The target is a glyoxalase from Actinomycetes: MITAINTATAWVLDQDSAKKFFTDTLGLEVRADITMGPGMRWLTVGAPNQPDTQLTLMVPGPPSLDPESAEQLTTLIAKGVLIGCTFTVTDCHTTYKELTTRGVTFLHEPQPRPWGLSATFRDDSGSWYEILQPTR

The starting binder is an antibody Fv: VH: QVQLVQSGAEVKKPGASVKVSCKAFGYIFTSSYIHWVRQAPGQGLEWVGWIWALSGDTNYAQKFQGRVTMTRDTSISTAYMELSRLRSDDTAVYYCARQRQGEFRFDIWGQGTMVTVSS VL: DIQMTQSPSSVSASVGDRVTIACRASESIFKSVNWYQQRPGKAPQLLIYAASSLHSGVPSRFSGSGSGTDFTLTINSLQPEDFATYYCQQLNKVFFTFGGGTKLEIK

Computed backbone of the complex, before any changes:
Amino acid sequence: MITAINTATAWVLDQDSAKKFFTDTLGLEVRADITMGPGMRWLTVGAPNQPDTQLTLMVPGPPSLDPESAEQLTTLIAKGVLIGCTFTVTDCHTTYKELTTRGVTFLHEPQPRPWGLSATFRDDSGSWYEILQPTR
Amino acid sequence: QVQLVQSGAEVKKPGASVKVSCKAFGYIFTSSYIHWVRQAPGQGLEWVGWIWALSGDTNYAQKFQGRVTMTRDTSISTAYMELSRLRSDDTAVYYCARQRQGEFRFDIWGQGTMVTVSS
Amino acid sequence: DIQMTQSPSSVSASVGDRVTIACRASESIFKSVNWYQQRPGKAPQLLIYAASSLHSGVPSRFSGSGSGTDFTLTINSLQPEDFATYYCQQLNKVFFTFGGGTKLEIK
């Protein structure tokens, strides 16, 4: 029986760049940054109020992917076609303004949706993510 | 019921090799790392290296490069550490320890194997 | 390699005492510190991981704290079974290193 989502994958092109973006820019906290060997870096980040859930910031490559699959996925990330996750925010307009000031590229201003107020942005690798202020 | 059981004590002469085994029970062997840690009499813990049980990939402390070989046999859920060109300062208890994938801690340890190197 | 400096090397204490053991990393390792207990003649056992997380089955009188380079293990209300040697370990990057140990002795 599944009781929670523990870890989800966010594919990135460069773990140092992604670490700065997801922590310094987005305000997530580092949960682990562990190197098991050459090319084997376990890097996770999470929201301060969700201690049991995190994102692993992964570069395509072994052991998770063979070299051909890793190259294909890297190409797709670089094309900016991948979709990441949705982050919950308290105030979408305020968060949009703050992240824009920090240099984050948004595809649009906050827009109302049936499920809340939403804005879409791109991370440092070109993948896009959503901030969502849920309907009350 | 999760445990690691190691082979028995060994006495070796300088220049020989020793191979210590570590058999896993009660968990999926290929979903974890096995680390090897040694402890000389009256001294602290020293990390030797790890093996990833699924692939057989290894990483050894620089001190042991060229003298240690870690292997495993997934059919019997057993990891091995072989140390060659033994010297008297290799006398120690050798432990195996489990690290589950994605968990960065050694949560289960074997009972230890005493290796004595004497002329 | 990341060096882990543990202090004191030994401490004498009585049952019921509060004991604090320190561990310092040679560079920032965030919270990638584990603590182990080793009773005489036995294998080490995990107490604390990720600086402050209590391993399953470990009594609540054990606690860990710290981030960056400075870490502590605290035992509140020392029990007879707590007389052992304690090791910190960095698991931030290979080659994984242990502190020199702190022997906790009965006074």

The site lies mostly on strands, from Val30 to Trp42, with helix residue Lys19 and loop residue Pro63 nearby. Antibody residues are marked HC or LC for heavy or light chain and numbered sequentially along each; unmarked residues are the target's. Initially, HC Tyr33, HC Trp50, HC Phe104, LC Val94 and LC Phe96 surround Met36, while the LC CDR3 backbone hydrogen-bonds to that of Thr35. All structures and binding effects here are computed, not measured.

The first mutant is LC Lys93Ser/Phe96Tyr, replacing CDR3 residues that rest on Thr35 and Met36, respectively. Relative to the start, predicted binding is impaired. No reliable pose emerges, and neither change can be blamed alone. The start remains the incumbent, the design each mutant is built on and compared with.

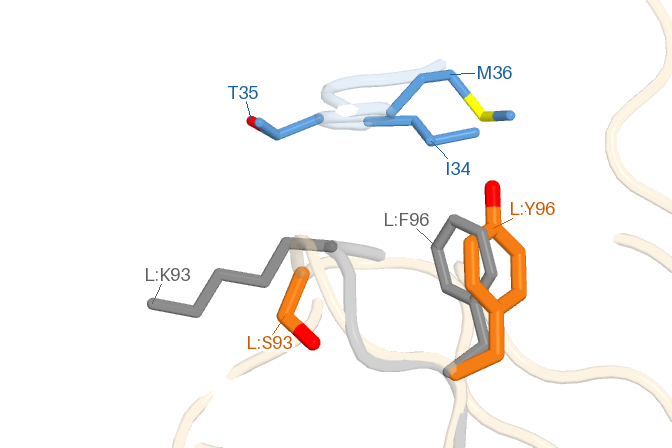
LC Lys93Ser/Phe96Tyr is overlaid on the earlier pose near Ile34, Thr35 and Met36, with old side chains gray, new ones orange and target residues blue. These views use one predicted model apiece and draw its polar contacts as dashes; some don't hold up in repeat predictions, and the text doesn't count them.

HC Trp50Ile/Gln99Tyr comes with LC Leu91Tyr. HC Trp50, in CDR2, lies against Met36 and Met40 and hydrogen-bonds to the Met36 backbone; HC Gln99 grazes Met36, and LC Leu91 grazes Ile34. The combination seems to diminish predicted affinity. The pose is uncertain, but isoleucine cannot donate the indole's hydrogen bond, which may contribute.

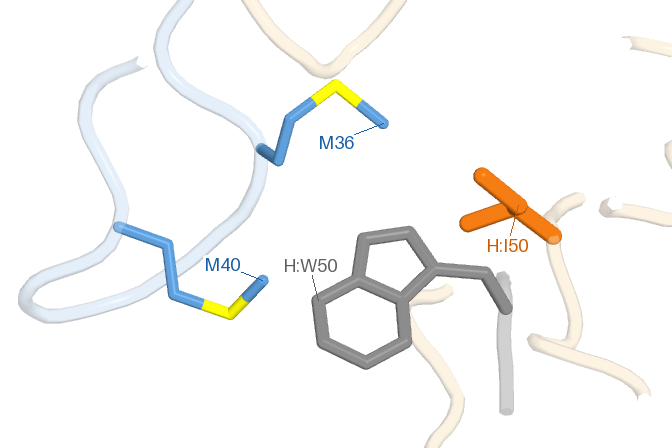
HC Trp50Ile is shown with Met36 and Met40.

HC Gly102Ala and LC Lys93Leu alter a CDR3 glycine that brushes Trp42 and the lysine on Thr35. The interface is expected to become weaker. Without a dependable pose, the two effects cannot be separated.

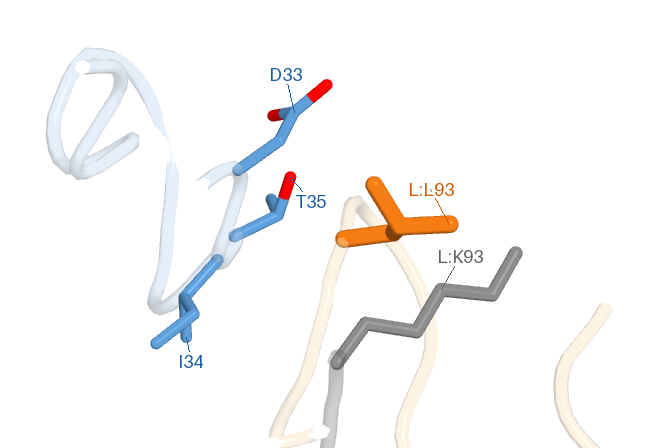
LC Lys93Leu appears beside Asp33, Ile34 and Thr35.

HC Tyr33Arg replaces a CDR1 ring lying against Met36. Carrying it, the binder is predicted to bind less well. Its placement is unresolved, but a flexible, charged side chain probably suits the nonpolar methionine less than an aromatic face does.

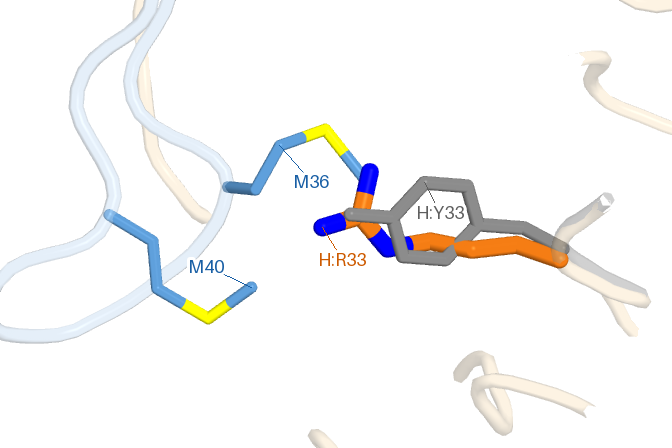
HC Tyr33Arg is overlaid on the earlier pose near Met36 and Met40.

LC Ser32Asp changes a CDR1 serine that just reaches Ile34. This seems to lower computed affinity. No trustworthy pose results, though a carboxylate may be unwelcome near hydrophobic Ile34 and acidic Asp33.

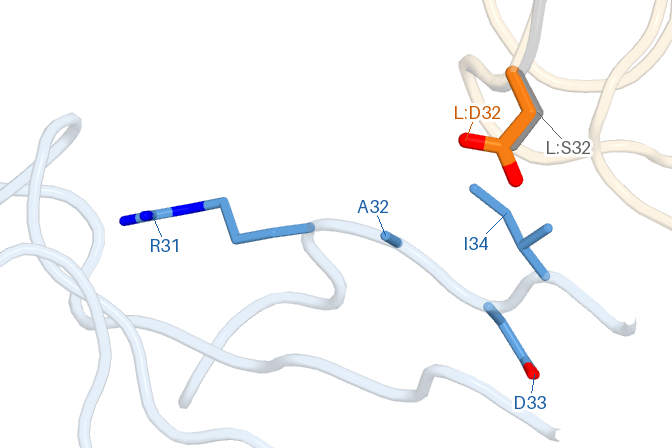
LC Ser32Asp is overlaid on the earlier pose beside Arg31 through Ile34.

LC Phe96Ser removes one of the rings around Met36. The modelled interface becomes weaker. The new geometry is uncertain, but serine is presumably too small and polar to cover the methionine.

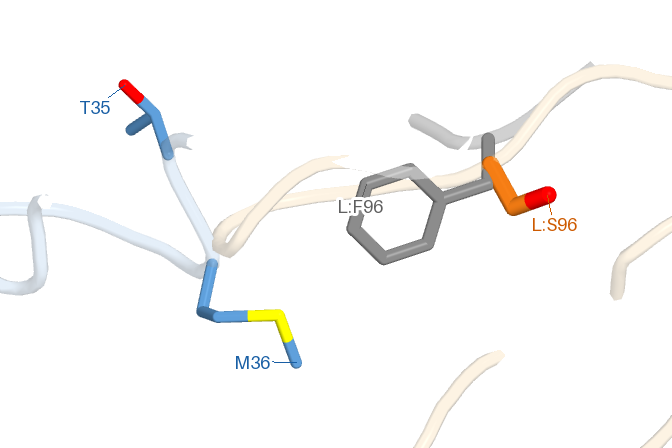
LC Phe96Ser is overlaid on the earlier pose near Thr35 and Met36.

LC Phe30Tyr adds a hydroxyl to the CDR1 ring that rests on Val30 and Arg31. Predicted binding is greatly improved, and this mutant becomes the incumbent. The tyrosine keeps Val30, trades Arg31 for Asp33 and hydrogen-bonds to Lys19, while LC Lys93 eases away from Thr35. The gain plausibly comes from reaching a polar partner while retaining aromatic packing.

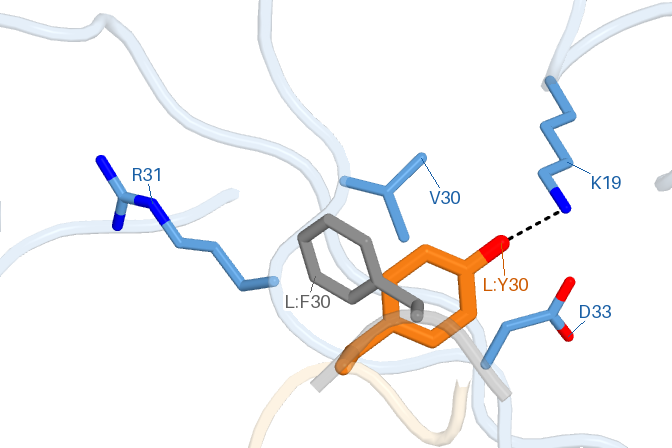
LC Phe30Tyr is shown with Lys19, Val30, Arg31 and Asp33.

HC Ile28Thr and LC Leu91Ser change a CDR1 residue with no persistent target contact and a leucine that skims Ile34 and Met36. Together they seem to diminish predicted affinity sharply. HC Thr28 is likewise unengaged, and LC Ser91 grazes only Ile34. Lost hydrophobic bulk at LC 91 is a reasonable suspect, though it is not tested alone.

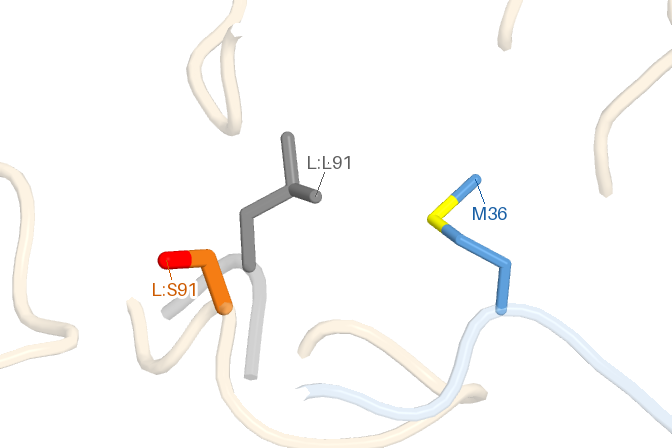
LC Leu91Ser appears beside Met36.

LC Lys93Leu now comes by itself, at a lysine only lightly touching Thr35. The interface is predicted to become much weaker, and no convincing pose is found. So faint a contact does not explain so large a loss.

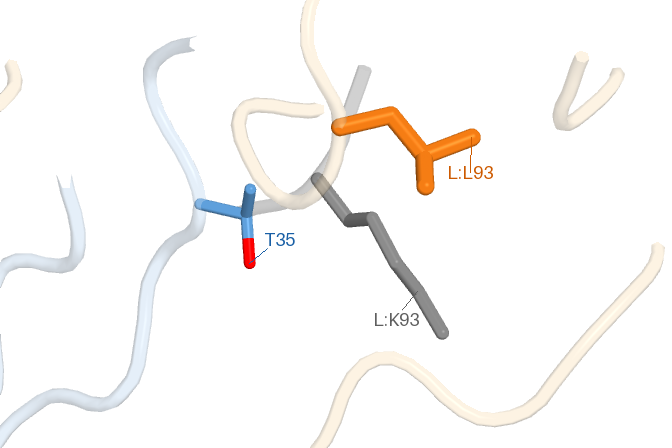
LC Lys93Leu is shown with Thr35.

HC Tyr33Phe/Gln101Trp alters the ring now lying on Met36 and Met40, and a CDR3 glutamine at the edge of Pro63. With both, the binder improves in computed binding and becomes the incumbent. HC Phe33 keeps both methionines, so that packing needs no hydroxyl, and HC Trp101 settles against Pro63. A broad indole suits a proline ring and may supply the gain, although either change could contribute.

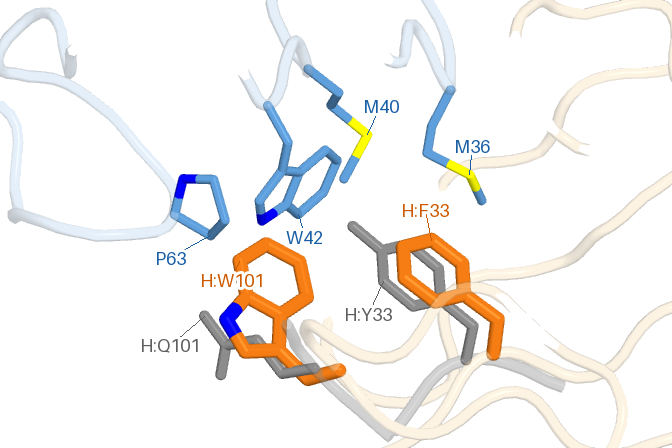
HC Tyr33Phe/Gln101Trp is shown among Met36, Met40, Trp42 and Pro63.

LC Leu91Thr/Asn92Gly replaces the leucine near Ile34 and Met36 and an asparagine whose backbone bonds to that of Thr35. Modelled affinity falls steeply. LC Thr91 grazes Ile34, and LC Gly92 only brushes Asp33 through Thr35, without the hydrogen bond. Glycine has the atoms to make that bond, so its flexibility may be loosening the loop; the smaller residue at LC 91 may also cost something.

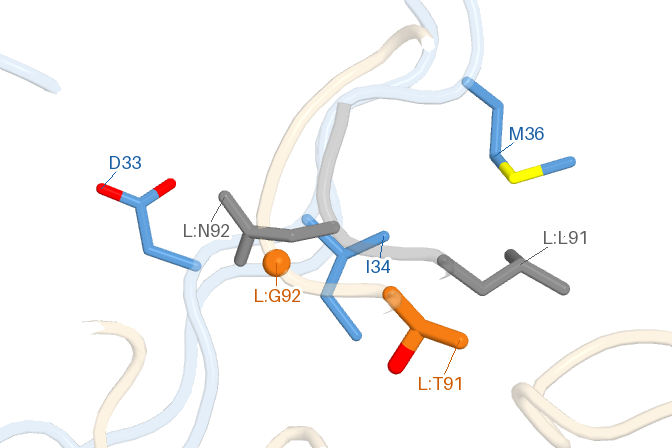
LC Leu91Thr/Asn92Gly appears with Asp33, Ile34 and Met36.

HC Gln99Met and LC Phe95Pro change a CDR3 glutamine now pressed against Met36 and a phenylalanine with no lasting target contact. The interface is expected to become stronger, and both are carried forward. HC Met99 stays on Met36 and LC Pro95 remains unengaged, while HC Trp101 gains Arg41 and LC Phe96 gains Ile34. Methionine may be a better nonpolar neighbour for Met36, and proline may steady its loop.

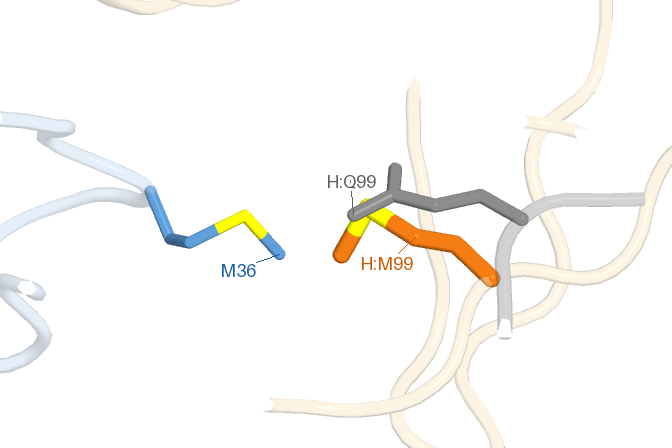
HC Gln99Met is shown beside Met36.

HC Trp50Met exchanges the indole that covers Met36 and Met40 and bonds to the Met36 backbone. This mutant is impaired in predicted binding. HC Met50 still touches Met36 but loses Met40 and the hydrogen bond. Nearby, HC Met99 leaves Met36, and HC Trp101 trades Arg41 for Met36. Hydrophobicity alone apparently cannot replace tryptophan's breadth and its donor group.

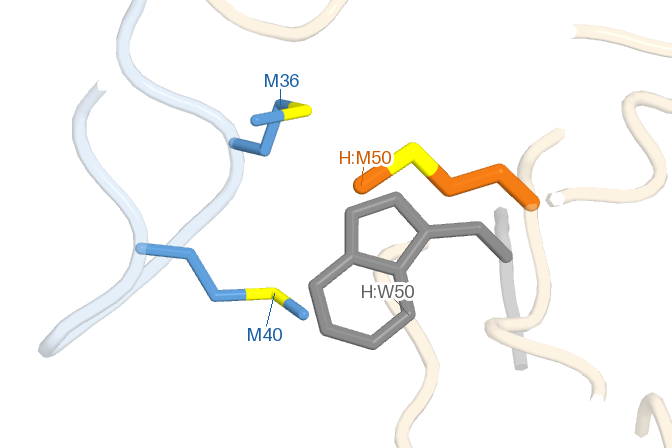
HC Trp50Met is shown with Met36 and Met40.

HC Trp52Tyr/Arg100Ile comes with LC Leu91Tyr. HC Trp52, in CDR2, rests on Pro63, HC Arg100 has no stable target contact, and LC Leu91 skims Ile34. The trio seems to enhance predicted affinity and gives the new incumbent. HC Tyr52 keeps Pro63, HC Ile100 stays unengaged, and LC Tyr91 sits firmly against Ile34. HC Trp101 gains Met36, while LC Tyr30 loses Asp33 and LC Phe96 loses Ile34. Fuller packing by LC Tyr91 may help, and its earlier setback could reflect its companion changes, but neither mutant isolates it.

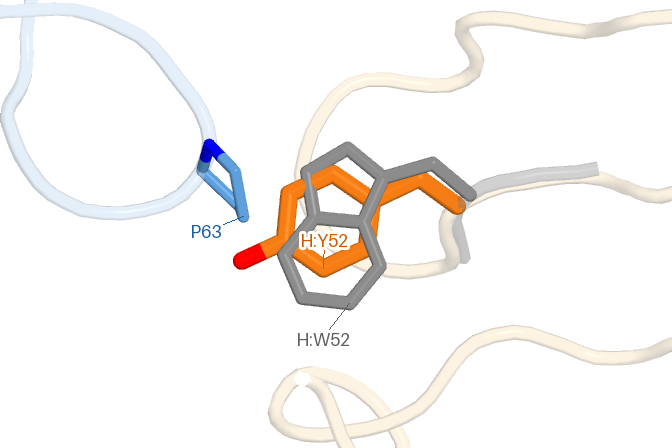
HC Trp52Tyr appears beside Pro63.

HC Asp57Asn/Gly102Tyr is combined with LC Val94Tyr. The HC residues lightly touch Met40 and Trp42, respectively; LC Val94 contacts Met36 and pairs backbones with Thr35. The computed interface becomes weaker. Yet LC Tyr94 keeps the hydrogen bond and spreads over Thr35 through Pro38, HC Tyr102 lies against Trp42, and HC Asn59 bonds to the Met36 backbone. Against that, HC Asn57 is disengaged and HC Trp101 loses Arg41. These contacts do not readily explain the decline.

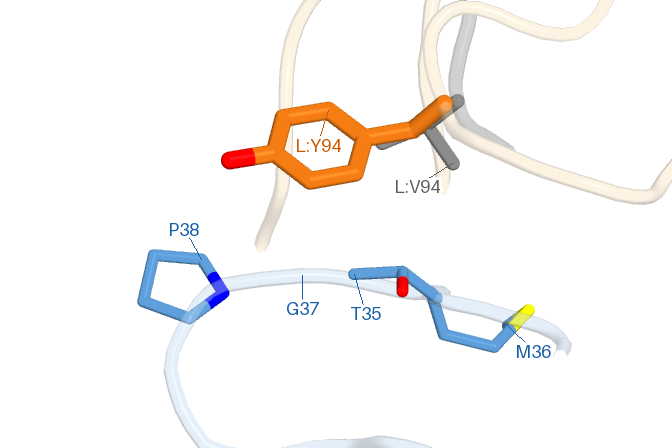
LC Val94Tyr is shown along Thr35, Met36, Gly37 and Pro38.

HC Trp50Leu/Phe104Tyr with LC Val94His changes three neighbours of Met36, among them HC Phe104 of CDR3, which also touches Ile34 and Trp42. Predicted binding is severely impaired. No pose is reliable enough to apportion the loss, though removing the indole fits the other HC 50 results.

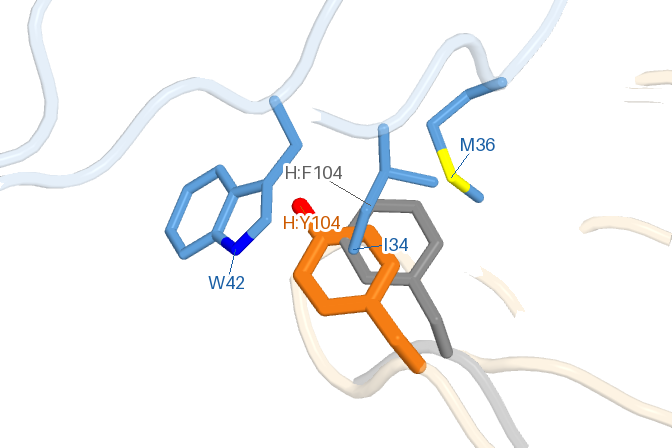
HC Phe104Tyr appears with Ile34, Met36 and Trp42.

The best design overall carries HC Tyr33Phe/Trp52Tyr/Gln99Met/Arg100Ile/Gln101Trp and LC Phe30Tyr/Leu91Tyr/Phe95Pro. Its interface is modelled with confidence, and it is predicted to bind far better than the start.

Its sequence is: VH: QVQLVQSGAEVKKPGASVKVSCKAFGYIFTSSFIHWVRQAPGQGLEWVGWIYALSGDTNYAQKFQGRVTMTRDTSISTAYMELSRLRSDDTAVYYCARMIWGEFRFDIWGQGTMVTVSS VL: DIQMTQSPSSVSASVGDRVTIACRASESIYKSVNWYQQRPGKAPQLLIYAASSLHSGVPSRFSGSGSGTDFTLTINSLQPEDFATYYCQQYNKVPFTFGGGTKLEIK

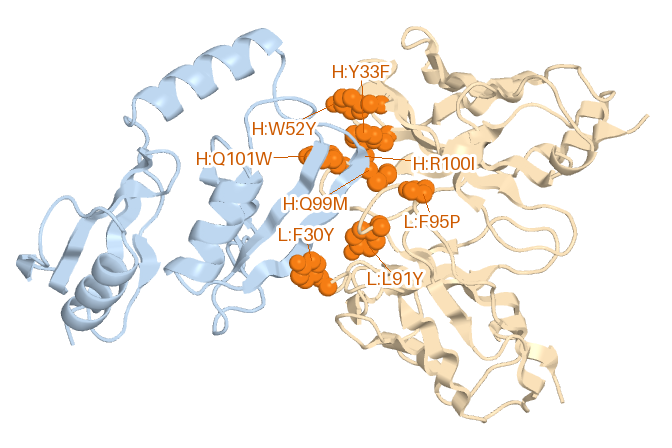
The whole final complex shows the target in pale blue and the binder in pale orange, with side chains that differ from the start as orange spheres.

The predictions favor a nonpolar, largely aromatic enclosure for Met36 and its neighbours: phenylalanine at HC 33, HC 104 and LC 96, methionine at HC 99, and tryptophan at HC 50, which also supplies a hydrogen bond. Rings extend this surface, with HC Trp101 spanning both methionines, Arg41, Trp42 and Pro63, HC Tyr52 on Pro63, and LC Tyr91 on Ile34, though several of these were assessed only in combination. LC Asn92 and LC Val94 hold the Thr35 backbone. Tyrosine at LC 30 is the clearest single gain, although in the final model it retains only its Val30 contact.

The predictions disfavor arginine at HC 33, aspartate at LC 32, leucine in place of LC Lys93, serine at LC 96 and loss of the HC 50 indole. On evidence from paired changes, small polar residues at LC 91 and glycine at LC 92 are also best avoided.